The starting design is an 82-residue helical minibinder set against the putative phosphoesterase GTNG_0743 from Geobacillus thermodenitrificans.

Target sequence: MKYGIVLFPSKCIQDFANSYRKRYDSHYALIPPHITLKYPFEANEGQLKEMTKELHRIAAETPPIPIKVTKFSSFYPTSNIIYLKVEQNDVLKHLHEQLHSGLFAGKPEFAFVPHITIGRDLPGAEYADVYSQVKLQHVHFEETIDRFHLLYQLENGSWTVYDTFVVGGKETV

Starting binder: GLYEFEDLDDVRDVLALLIEQIIAEFGEGLSADPDEAAEEAAEAYLSKPNPNREWLKEILKDEKKREVFMEVFREFLREEQR

All structures and binding outcomes here are computational estimates, and none has been measured.

The binder's first helix makes much of the interface. Its D7 and D10 form salt bridges with target K71, and its D13 with target K85, while its V14 and L17 rest against target F75. Binder N52, in a loop, and W55, in helix 3, meet the target loop carrying P77 and T78. Helix 4 leans on another target loop, at F110 and A111. Each candidate is built from the best design so far, called the parent.

The first candidate, E20P+N52L+W55F, is expected to enhance affinity. In helix 1, proline gives up the glutamate's hydrogen bonds to the backbone of target F110 and A111 and lies against F110. Binder L52 reaches target P77 as well as T78, and F55 keeps the tryptophan's contact with P77. A more nonpolar face may suit these loops, though no single change can take the credit. All three carry forward.

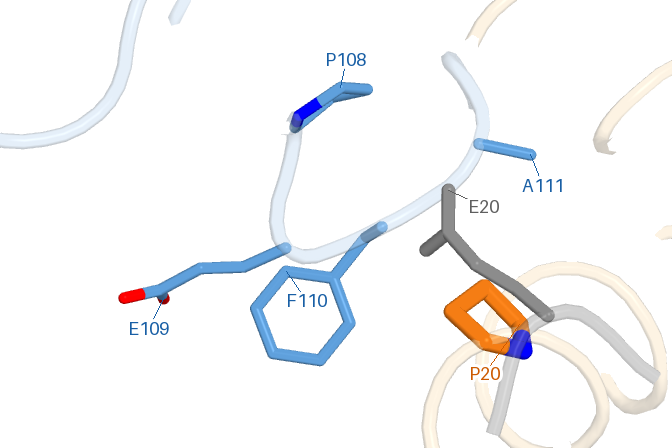
E20P beside target P108, E109, F110 and A111, with the old side chain gray, the new one orange and the target's residues blue. Each close-up shows one of several predicted models, with close polar atoms joined by dashes; the text follows the consensus of the predictions, so the two can differ.

With V14A+E80L, predicted affinity increases. Alanine loses the valine's packing against target F75 and Y76 but keeps its backbone hydrogen bond to T78. In helix 4, a glutamate that only grazes target K107 becomes a leucine resting on target P108, a nonpolar match that may outweigh the loss. This candidate becomes the parent.

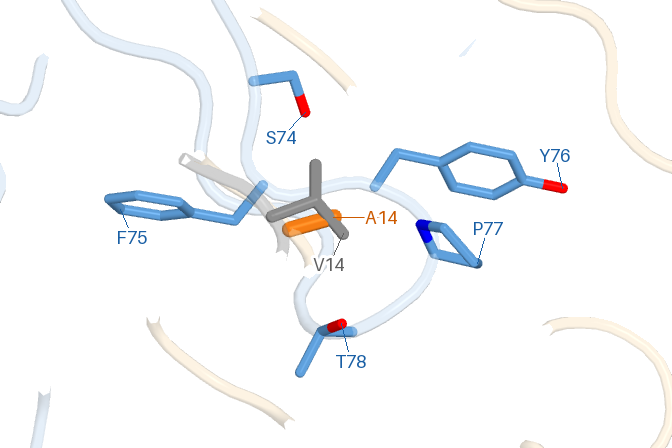
V14A near target F75, Y76 and T78.

D13Y+L17V+R82K is far inferior by the score. In the parent, D13 hydrogen-bonds to target Y83 and pairs with K85, L17 fits against target F75, T78 and F110, and the terminal R82 pairs with target E97. The candidate cannot be placed reliably, so there are no new contacts to explain the drop.

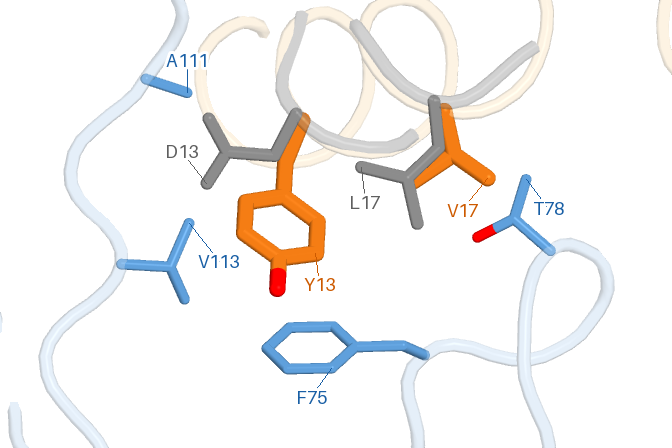
D13Y and L17V with target F75, T78, A111 and V113, the old binder overlaid on the new pose.

K65R+E79M leaves predicted affinity about the same. Both sit in helix 4, where position 65 stays out of the interface. Methionine finds target H96 and P108, but binder Y3 loses target Y76, and the parent stays.

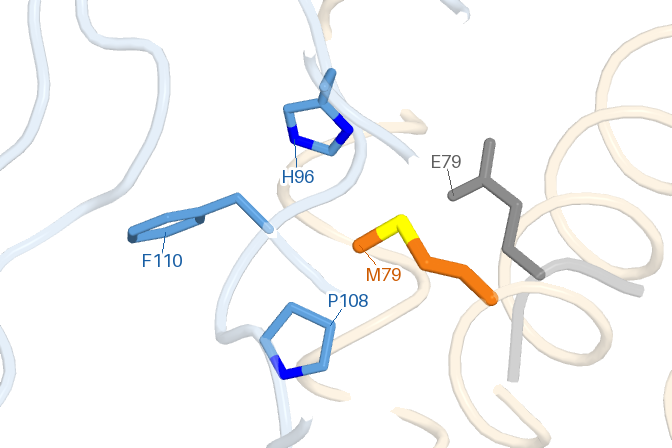
E79M alongside target H96, P108 and F110.

The calculation disfavors R53A+F76Y. Binder position 53, in helix 3, has no lasting target contact either way. In helix 4, the new tyrosine trades packing against target P108 for a hydrogen bond to its backbone, while binder Y3 slips off target P77. The contacts do not show which change is costly.

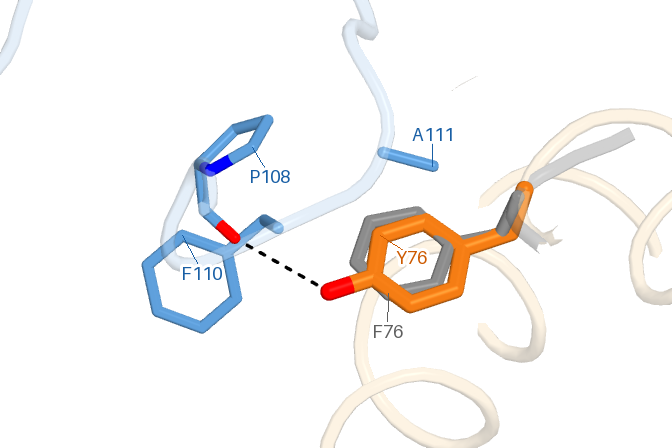
F76Y facing target P108, F110 and A111.

A16S+L80E is expected to be a weaker binder. Serine preserves the backbone-to-backbone hydrogen bond between helix 1 and target A111. Glutamate loses the leucine's hold on target P108, and binder F76 comes away from P108 and A111, suggesting that this end of helix 4 sits better when nonpolar.

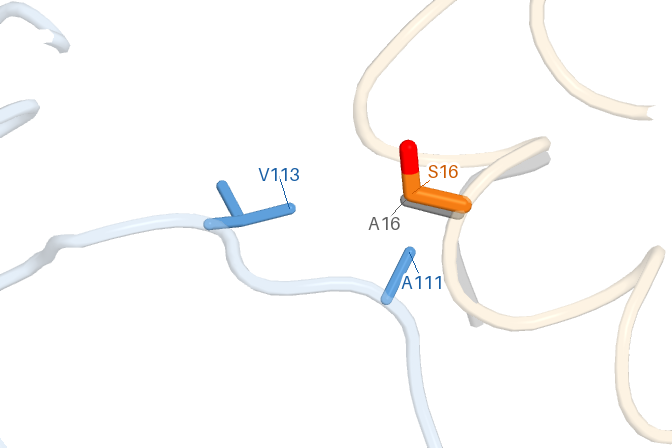
A16S next to target A111 and V113.

Predicted affinity decreases sharply with F5D+D13A+L52N. Binder positions 3 and 5, in the N-terminal loop, both lose target P77, and N52 only brushes the P77 and T78 that leucine covers. Binder A13 cannot pair with target K85, although binder D9 takes over that salt bridge. Lost packing around the target's proline is a plausible cause.

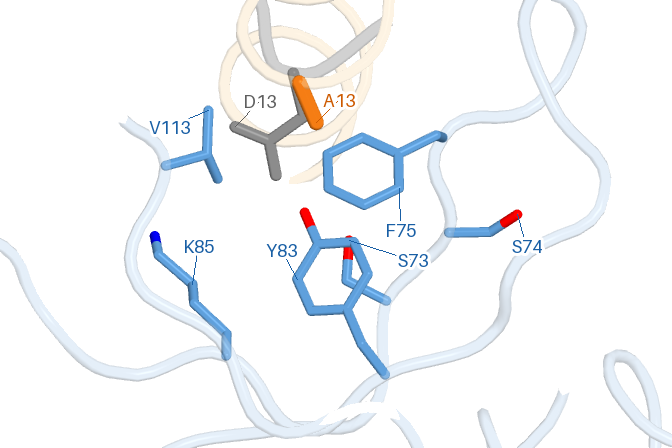
D13A among target F75, Y83, K85 and V113.

D10E+D13E+A16F is strongly disfavored by the calculation, and no trustworthy bound arrangement emerges. The parent's short aspartates reach target K71, S73, Y83 and K85, and its A16 lies backbone to backbone with target A111. The charges are preserved, but all three side chains grow, which may crowd helix 1 off the surface.

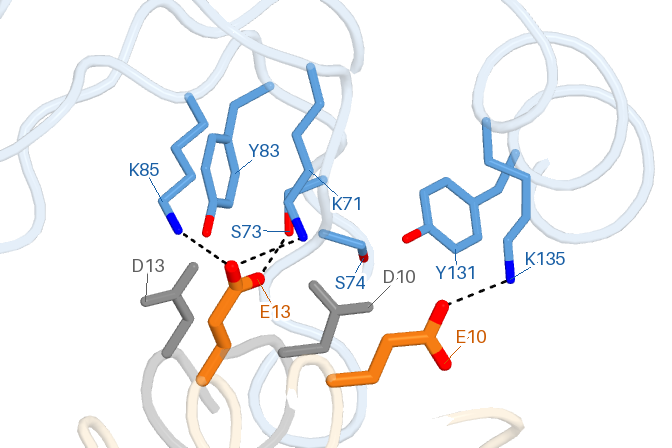
D13E and D10E with target K71, S73, Y83 and K85.

Y3V+A16F+R82Y is expected to reduce affinity greatly. It removes a ring that lies on target Y76 and P77 and the charge that pairs with target E97. Bulk at binder position 16 is again a suspect, but the modelled complex is too uncertain to tell.

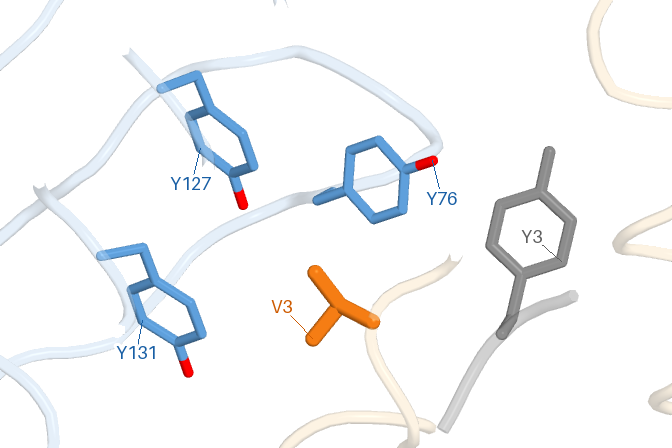
Y3V with target Y76, Y127 and Y131, the old binder overlaid on the new pose.

Y3D+S31D+F55W is roughly level with the parent by the score and is not kept. Tryptophan covers target P77 as phenylalanine does, and binder loop position 31 remains outside the interface. Binder D3 loses the tyrosine's contacts with target Y76 and P77, so these appear dispensable here.

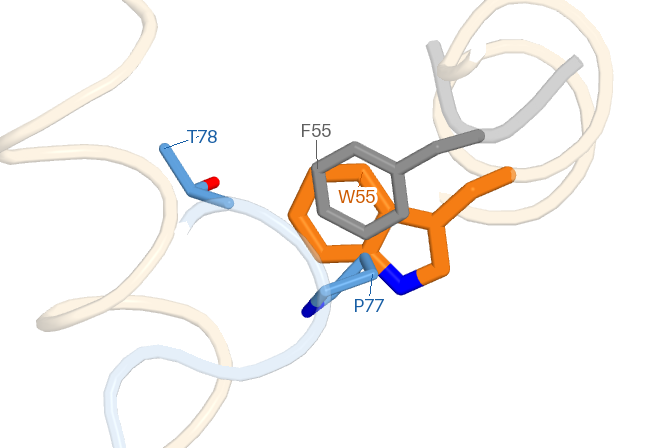
F55W beside target P77 and T78.

E6L+L52A+L77M is expected to be a much weaker binder. Neither its L6 nor its M77 holds a target contact. Alanine at 52 loses target T78 and scarcely reaches P77, while binder Y3 leaves that loop and L17 leaves target F110. As with asparagine, the result suggests that position 52 benefits from leucine's nonpolar reach.

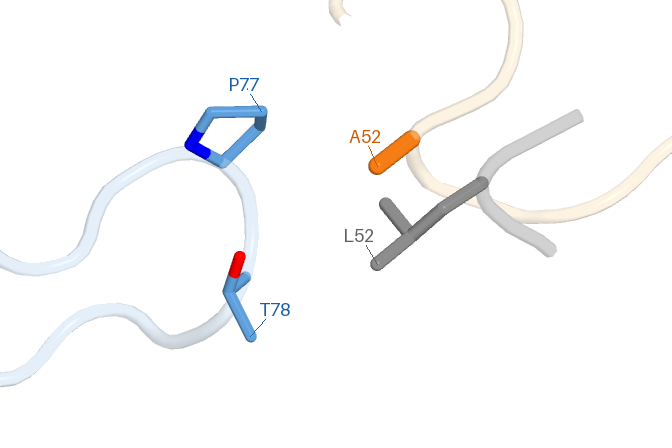
L52A at target P77 and T78.

For E4D+P20G, predicted affinity decreases. Neither acid at binder position 4 engages the target. Glycine only skims target F110, where proline sits firmly, and binder A16 loses its backbone bond to target A111. The proline ring may help seat this stretch of the binder.

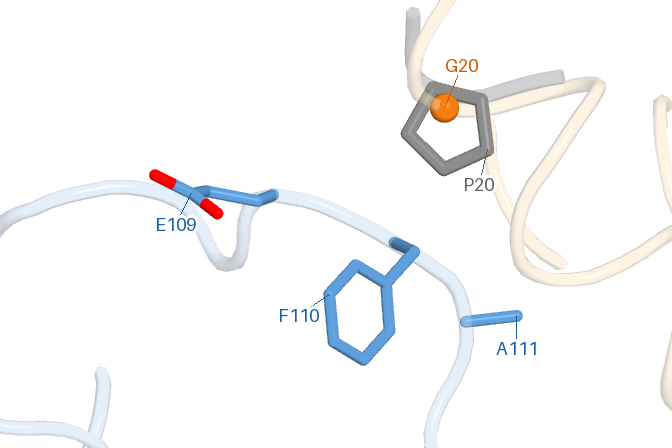
P20G near target E109, F110 and A111.

The calculation heavily disfavors A16V+F55H+R82H. It puts a branched residue where the parent closely approaches target A111, a more polar ring at the site facing target P77, and a shorter, mostly neutral residue in place of target E97's partner. Any of these could hurt, and there is no dependable model to separate them.

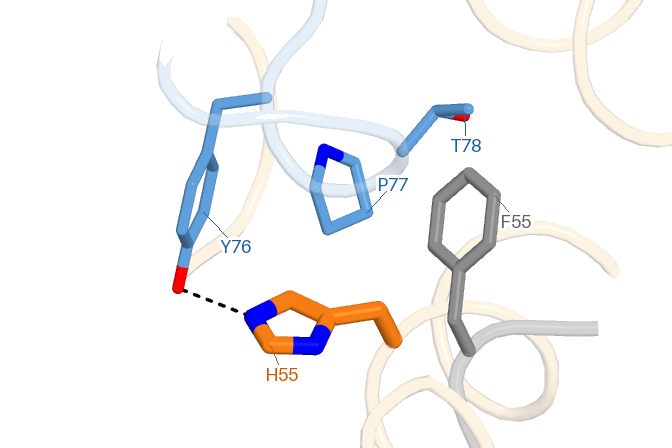
F55H with target Y76, P77 and T78.

F5L+E75D+F76Y is slightly inferior by the score. Binder L5 makes only glancing contact with target P77, which phenylalanine packs against, and position 75 stays unengaged. The new tyrosine again exchanges packing against target P108 for a bond to its backbone. These small packing losses may explain the dip.

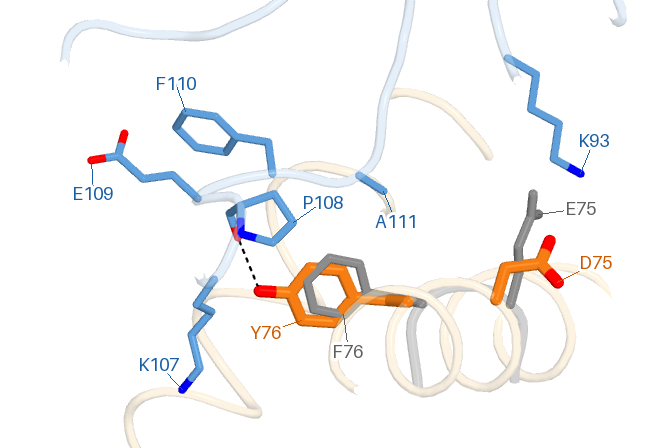
F76Y and E75D with target K93, P108, F110 and A111.

D13A+I23M+L80M makes little difference to predicted affinity, and the parent stands. Binder A13 still touches target F75 and V113, while binder D9 picks up target K85, so the aspartate at 13 seems replaceable. Binder M80 covers target P108 as leucine does, and M23, in helix 1, has no lasting contact.

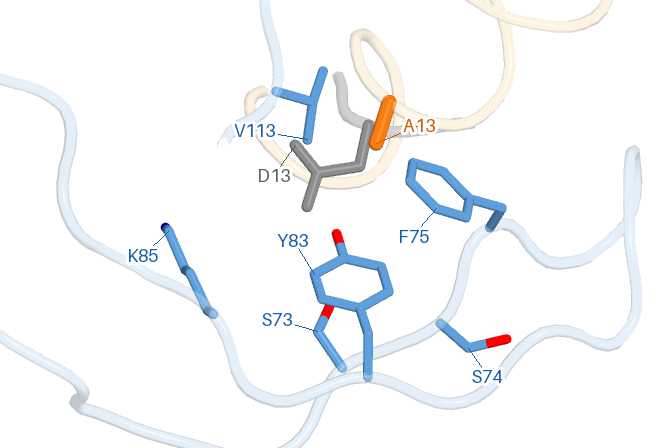
D13A beside target F75, Y83, K85 and V113.

D13W+L17V+P20F brings a large decrease in predicted affinity. All three positions help the parent's first helix lie across target F75 or F110, and the candidate has no credible placement. A large ring at 13 may not fit, but both aromatic changes there come with L17V, so the causes remain entangled.

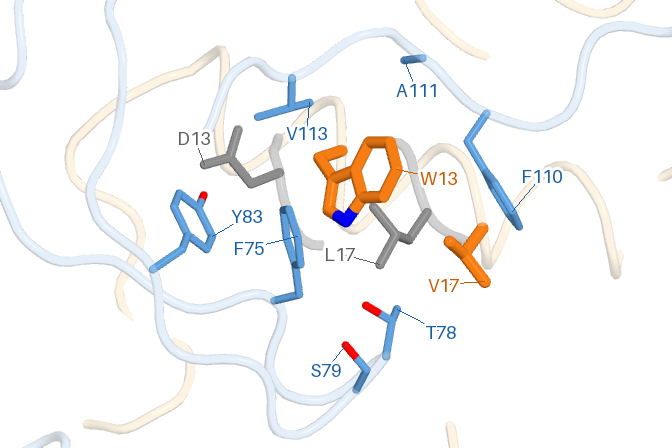
D13W and L17V with target F75, T78, Y83 and F110, the old binder overlaid on the new pose.

E6L+D13G+F76Y is favored by the calculation and becomes the parent. Binder L6 just grazes target Y76 and P77. Glycine gives up the aspartate's polar bonds and lightly touches target S74, F75 and Y83, while binder D9 replaces D10 as a partner for target K71. The new tyrosine now bonds to the backbone of target P108 and also packs against P108, F110 and A111. Removing the side chain at 13 may let the binder settle so that tyrosine can do both, though no variant isolates this.

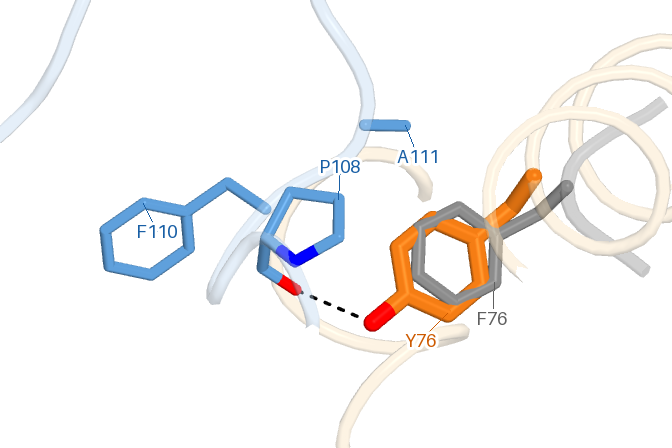
F76Y with target P108, F110 and A111.

That candidate is the best overall and is far superior to the start by the score. It carries E6L+D13G+V14A+E20P+N52L+W55F+F76Y+E80L.

Final binder: GLYEFLDLDDVRGALALLIPQIIAEFGEGLSADPDEAAEEAAEAYLSKPNPLREFLKEILKDEKKREVFMEVFREYLRELQR

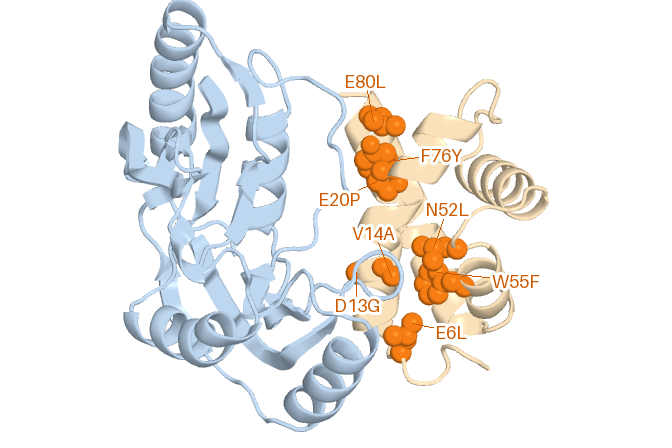
The whole final complex, with the target pale blue, the binder pale orange and side chains that differ from the start as orange spheres.

For this target, the predictions favor nonpolar packing on two loops, with acids nearby to meet its lysines. Around target F75 to T78, that means binder leucines at 17 and 52 and a phenylalanine or tryptophan at 55. Rings at binder positions 3 and 5 add contact, although the one at 3 appears optional. Around target K107 to A111, they favor binder proline at 20, leucine or methionine at 80, and an aromatic ring at 76, where tyrosine's value depends on the accompanying changes. Binder D7 and D9 supply the salt bridges to target K71 and K85, and binder D10 hydrogen-bonds to target S73 and Y131.

The predictions also favor a low profile along helix 1, with a small residue at 13 and alanine at 16. They disfavor candidates that enlarge either position, shorten L17, replace L52 with a small or polar residue, put glycine at 20 or return glutamate to 80. Since every candidate combines changes, the patterns that recur, at binder positions 13, 16 and 52, are the firmest guides.